# Mutations in a minibinder against a Dialister Asp23/Gls24 protein

The target was an Asp23/Gls24 family envelope stress response protein from Dialister.

Target sequence: MAAAEIKTSLGIISISEQVLATIARDTALQINEVMSMDGRYSHGISSVIGDGDAEGVRVSIRNKNVIIDLYICVKHGMRIPAVALQLQEAVKEDIFQYTGITVAEVNVNVQQIVFGAAR

Starting minibinder sequence: SDEEAARRFLAVYRALGELDPKFAERGERHVKLVNERPEALEKVKGLLPALEKGIKVIPKSQL

Every structure here was computed, and every effect on binding is a prediction rather than a measurement.

1. The first mutant was F23T, in the binder's second helix, where Phe23 had rested against the target's Ile6, Ile13 and Thr99. My read on the prediction was a probable loss in affinity, so the starting design remained the parent, the best design so far. Thr23 made no lasting contact with the target, and was probably too short and polar for this largely hydrophobic patch.

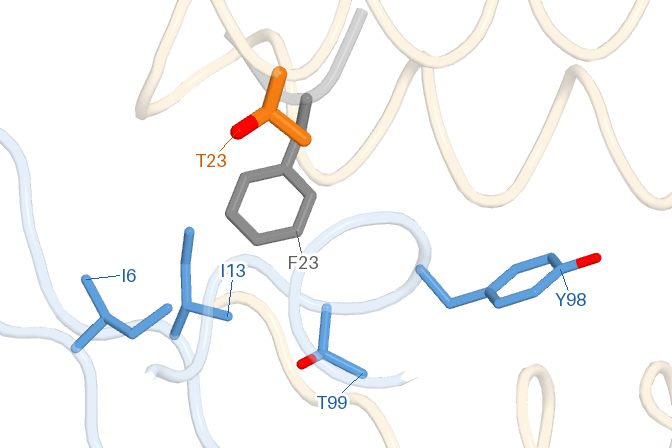
F23T, with the old side chain in gray, the new one in orange, and target residues Ile6, Ile13, Tyr98 and Thr99 in blue. Each close-up shows one of several predicted models, with close polar atoms joined by dashes; only those that persist from model to model count as bonds in the text.

2. K43Y changed a lysine in the third helix that had hydrogen-bonded to the target's Thr27, formed a salt bridge with Asp94 and leaned on Tyr98. With K43Y, the binder was predicted to hold the target about as firmly, and the parent stayed. Tyr43 kept the hydrogen bond and lay against target Asp26, Gln30 and Tyr98, so broader packing may have offset the lost salt bridge.

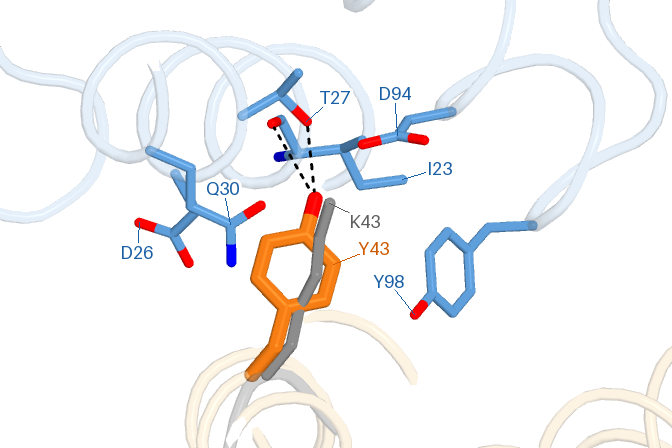
K43Y beside target residues Asp26, Thr27, Gln30, Asp94 and Tyr98.

3. G46R sat one turn along that helix, where glycine had only grazed the target's Asp26. The predicted effect on affinity was beneficial, and this mutant became the parent. Arg46 formed a salt bridge with Asp26, and the binder's Lys43 now also reached and paired with that aspartate. A long, positive side chain beside the acidic group likely explained the gain.

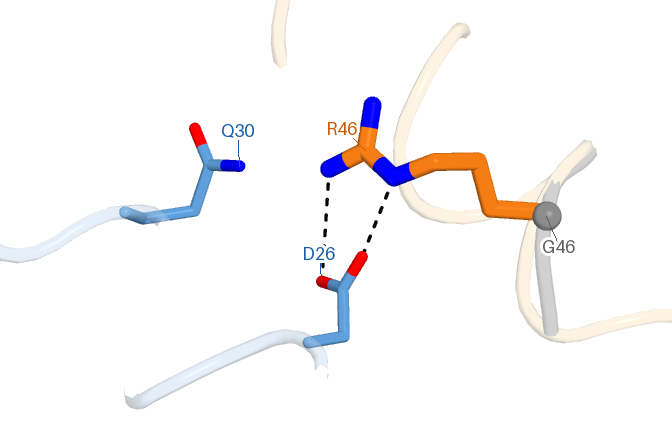
G46R with the target's Asp26 and Gln30.

4. F23M returned to the phenylalanine that had touched target Ile6, Ile13 and Thr99. Predicted affinity went up, and the mutation was carried forward alongside G46R. Met23 kept steady contact only with Thr99, while the binder's Ile55 settled against target Ile15. Methionine may have offered the hydrophobic reach that threonine lacked while fitting more easily than a rigid ring, though the contacts alone did not establish that.

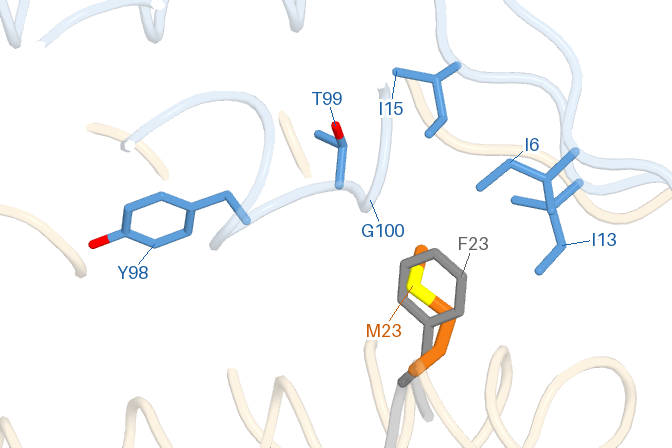
F23M among target residues Ile6, Ile13, Ile15, Tyr98 and Thr99.

5. K43R replaced a lysine that by now paired with the target's Asp26 and Asp94 and lay along Tyr98. What this did to the modelled binder was leave its affinity about unchanged, so lysine stayed. Arg43 kept both salt bridges, hydrogen-bonded to target Thr27, and touched Gln30 and Tyr98. Lysine apparently already supplied most of what a long, positive side chain could offer here.

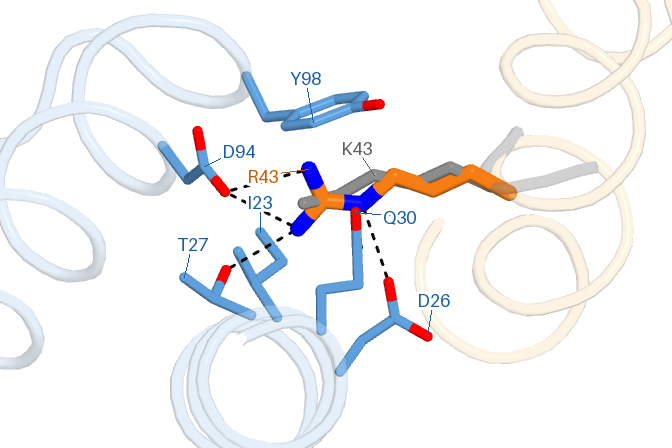
K43R near target residues Asp26, Thr27, Gln30, Asp94 and Tyr98.

6. L47W altered a third-helix leucine nestled among the target's Thr22, Ile23, Asp26 and Tyr98. I read the result as a probable drop in computed affinity, and the parent was kept. Trp47 hydrogen-bonded to Asp26 but lost Thr22, and the binder's Lys43 gave up its salt bridge to Asp26. The bulky ring seemed to disturb its surroundings more than the new bond could repay.

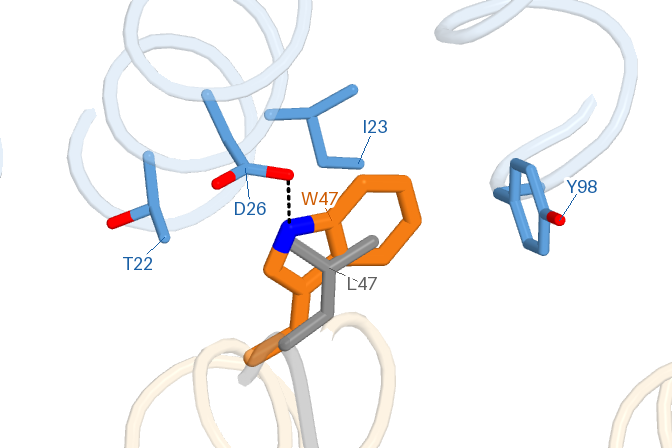
L47W with target residues Thr22, Ile23, Asp26 and Tyr98.

7. L47F put phenylalanine in place of the same leucine, between target Thr22, Ile23, Asp26 and Tyr98. With it, the binder was expected to hold the target far less firmly, so leucine stayed. Phe47 touched all the same residues, though the binder's Lys43 again lost its salt bridge to Asp26. A flat ring perhaps fitted poorly, but the contacts did not explain why it fared worse than tryptophan.

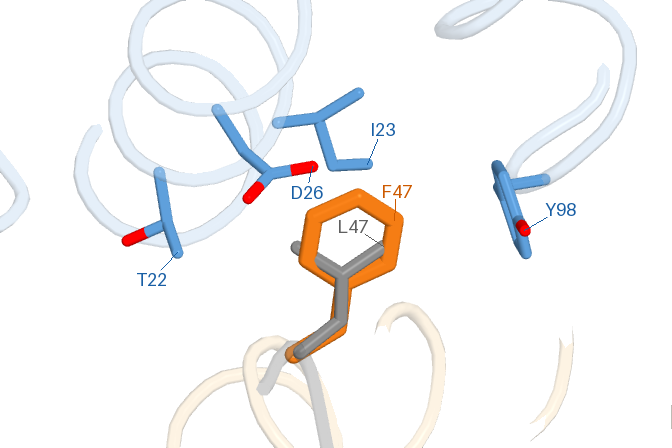
L47F beside the target's Thr22, Ile23, Asp26 and Tyr98.

8. P59W lay in the binder's strand, where proline had only brushed the target's Leu10 and Gly11. No real effect on affinity was expected from the model, and the mutation was not kept. Trp59 did rest against Leu10, but a contact at the edge of the interface may have buried too little surface to matter.

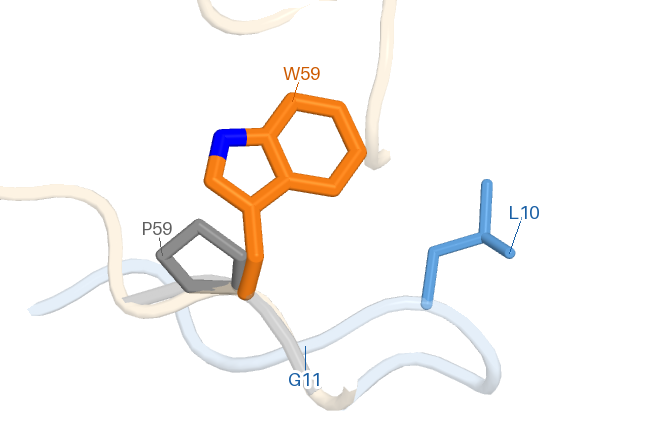
P59W with target residues Leu10 and Gly11.

9. L63I changed the binder's last residue, a loop leucine that had leaned on the target's Ile12. Predicted affinity came out flat, leaving the parent in place. Ile63 scarcely reached Ile12, which suggested that close packing at this end of the chain contributed little.

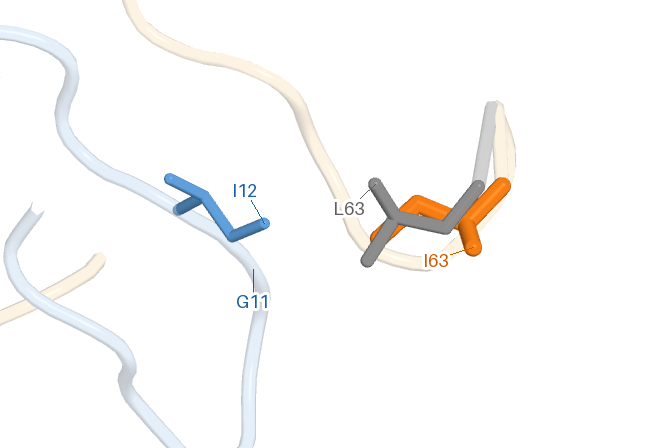
L63I near the target's Gly11 and Ile12.

10. L47Q brought a polar amide to the position where leucine had contacted target Thr22, Ile23, Asp26 and Tyr98. What it did was lower the predicted affinity sharply, and it was set aside. Gln47 retained only Thr22 and Ile23, and the binder's His30 lost its hydrogen bond to the backbone of target Gln97. Burying an amide without a bonding partner is costly, so this site likely needed leucine's hydrophobicity as well as its shape.

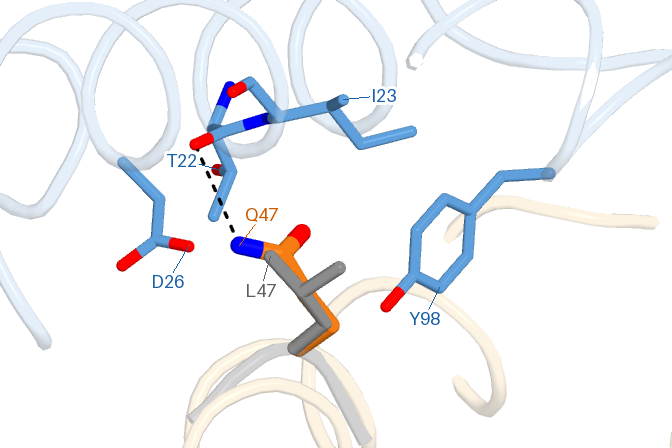
L47Q among target residues Thr22, Ile23, Asp26 and Tyr98.

11. K56R exchanged one positive residue for another in the binder's strand, where Lys56 had shared a backbone hydrogen bond with the target's Ser14. My reading was probably no real difference in predicted affinity, and the parent stood. Arg56 made the same bond. Because strands pair through main-chain atoms, a similar side chain could presumably serve equally well.

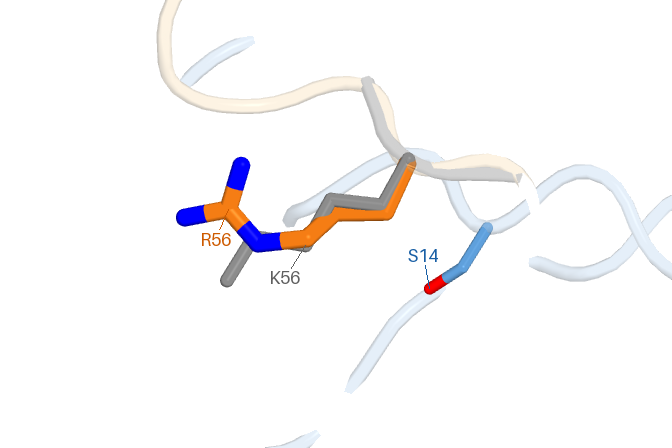
K56R with the target's Ser14.

12. R29Q shortened a second-helix residue that had hydrogen-bonded to the target's Gln97. With this mutation, the modelled binder held on about as firmly as before, and the parent was unchanged. Gln29 had no persistent partner on the target. The original bond was probably worth little, as is common where water can take a polar partner's place.

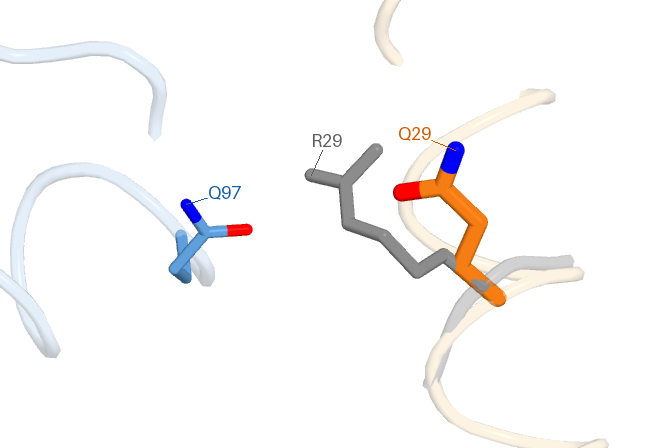
R29Q beside the target's Gln97.

13. I55E placed an acid at the start of the binder's strand, where isoleucine had lain against the target's Ile15. The predicted effect on affinity was severely detrimental, and isoleucine was retained. The mutant could not be placed reliably on the target, so there were no new contacts to interpret. A charge facing a hydrophobic surface may have disrupted the neighbouring strand pairing.

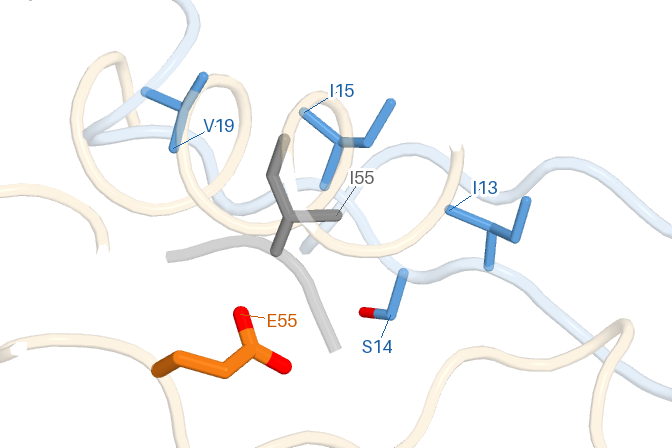
I55E laid onto the parent's pose, with target residues Ile13, Ser14, Ile15 and Val19.

14. L16A trimmed a first-helix leucine that had touched the target's Ile13. Computed affinity rose, and the mutation joined G46R and F23M in the parent. Ala16 still touched Ile13, while the binder lost hydrogen bonds from Leu19 to target Thr8 and from Gly54 to the target's Ser16 side chain, along with Ile55's contact with target Ile15. These changes did not explain the gain, although a smaller side chain may have relieved crowding.

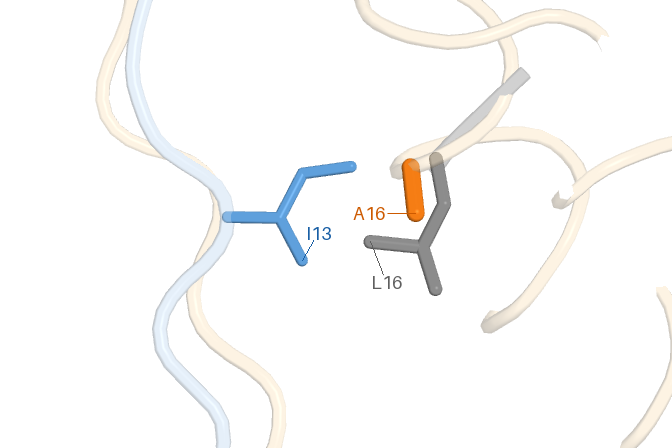
L16A with the target's Ile13.

15. R26P fell in the second helix, where arginine had hydrogen-bonded to the backbone of target Phe96 and rested on Thr99. This change lowered the binder's predicted affinity greatly, and it was not carried forward. Pro26 only skimmed target Gln97 and Tyr98, and the binder's His30 lost its bond to the Gln97 backbone. Proline lacks a backbone amide hydrogen, so it probably distorted the helix besides removing arginine's contacts.

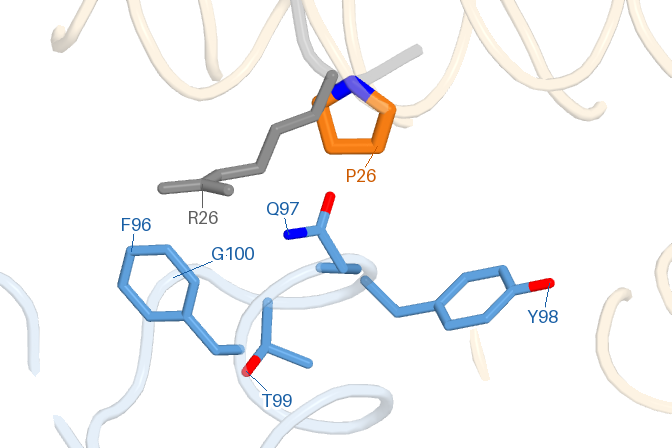
R26P near target residues Phe96, Gln97, Tyr98 and Thr99.

16. V57R replaced a strand valine that had made only glancing contact with the target's Ile12. I took the prediction to mean probably no change in affinity, and valine stayed. Arg57 was just as marginal a neighbour of Ile12, and likely pointed toward solvent. Contacts gained elsewhere, including those of binder Leu19 and Asp20 with target Thr8, brought no evident benefit.

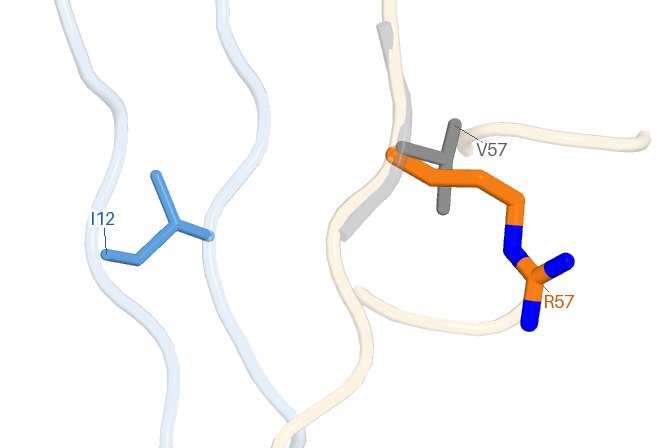
V57R beside the target's Ile12.

17. G54S added a side chain at the end of the third helix, where glycine had bonded backbone to backbone with the target's Ser16. With serine there, the binder was predicted to grip less firmly, so glycine remained. Ser54 kept that bond and added another from its backbone to Ser16, so the contacts did not account for the loss. Glycine's flexibility may have suited the turn from helix into strand.

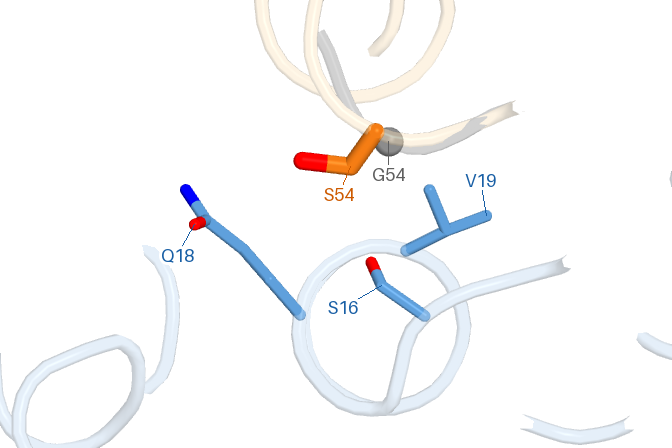
G54S with target residues Ser16, Gln18 and Val19.

18. L19E changed a first-helix leucine that had stretched across the target's Leu10, Gly11, Ile12 and Ile13. The expected effect on affinity was detrimental, and the parent was kept. Glu19 reached only Leu10 and Ile13, and the binder's Lys60 no longer lay against Leu10. A carboxylate was probably a poor match for this nonpolar stretch.

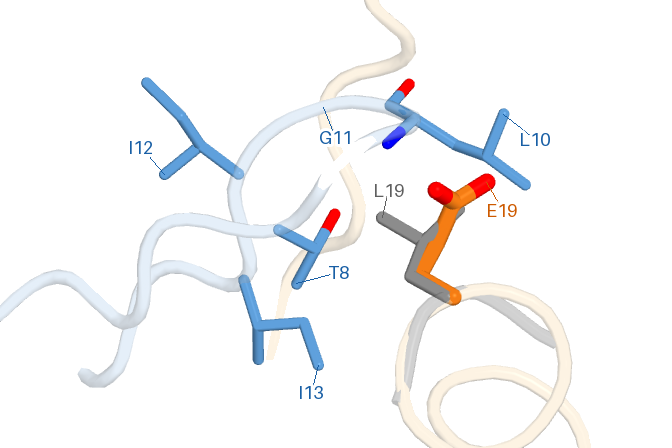
L19E among target residues Thr8, Leu10, Gly11, Ile12 and Ile13.

19. I58V shortened a strand residue whose backbone had hydrogen-bonded to that of the target's Ile12. Predicted affinity stayed level, and isoleucine was retained. Val58 preserved the bond, presumably because both beta-branched residues sit comfortably in a strand.

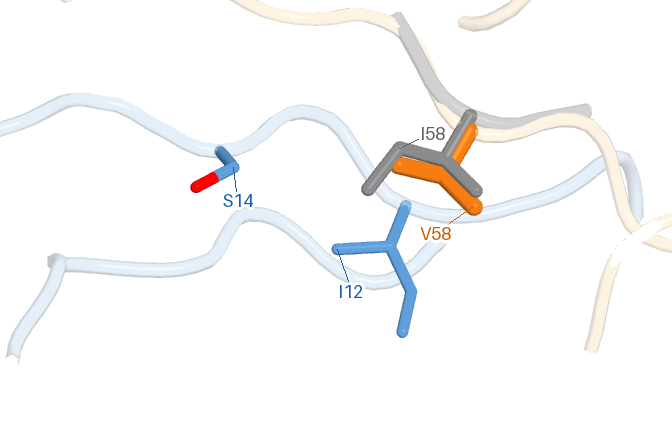
I58V with the target's Ile12 and Ser14.

The best design overall was L16A/F23M/G46R. It was predicted to bind far better than the starting design, and its interface was modelled with confidence.

Final sequence: SDEEAARRFLAVYRAAGELDPKMAERGERHVKLVNERPEALEKVKRLLPALEKGIKVIPKSQL

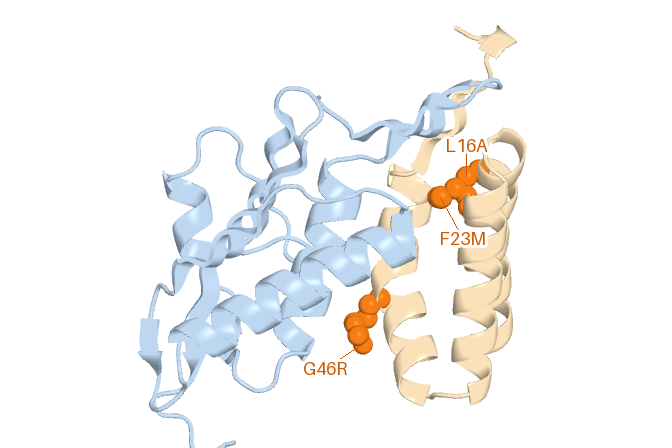
The final complex, with the target in pale blue, the binder in pale orange, and the side chains of L16A/F23M/G46R as orange spheres.

So what did this target want from a binder? The predictions favored a backbone edge running through binder Gly54, Lys56, Ile58 and Lys60, paired with target Ser16, Ser14, Ile12 and Leu10. Around it they favored nonpolar side chains of suitable size: alanine at binder position 16, leucine at 19, methionine at 23 and isoleucine at 55.

Against the target's helices, they favored leucine at binder position 47, arginine at 46 facing target Asp26, and a long side chain with a polar tip at 43, where lysine, arginine and tyrosine all served. The binder's Arg26 and His30 bonded to the target backbone at Phe96 and Gln97. Its Phe9 and Tyr13 lay against target Tyr98, though neither was varied.

The predictions argued against aromatic rings or glutamine at binder position 47, glutamate at 19 or 55, threonine at 23, proline at 26 and serine at 54. The mutations tried at 29, 56, 57, 58, 59 and 63 made little difference. Overall, the predictions favored a side chain whose shape and polarity matched its site over one that merely added contacts.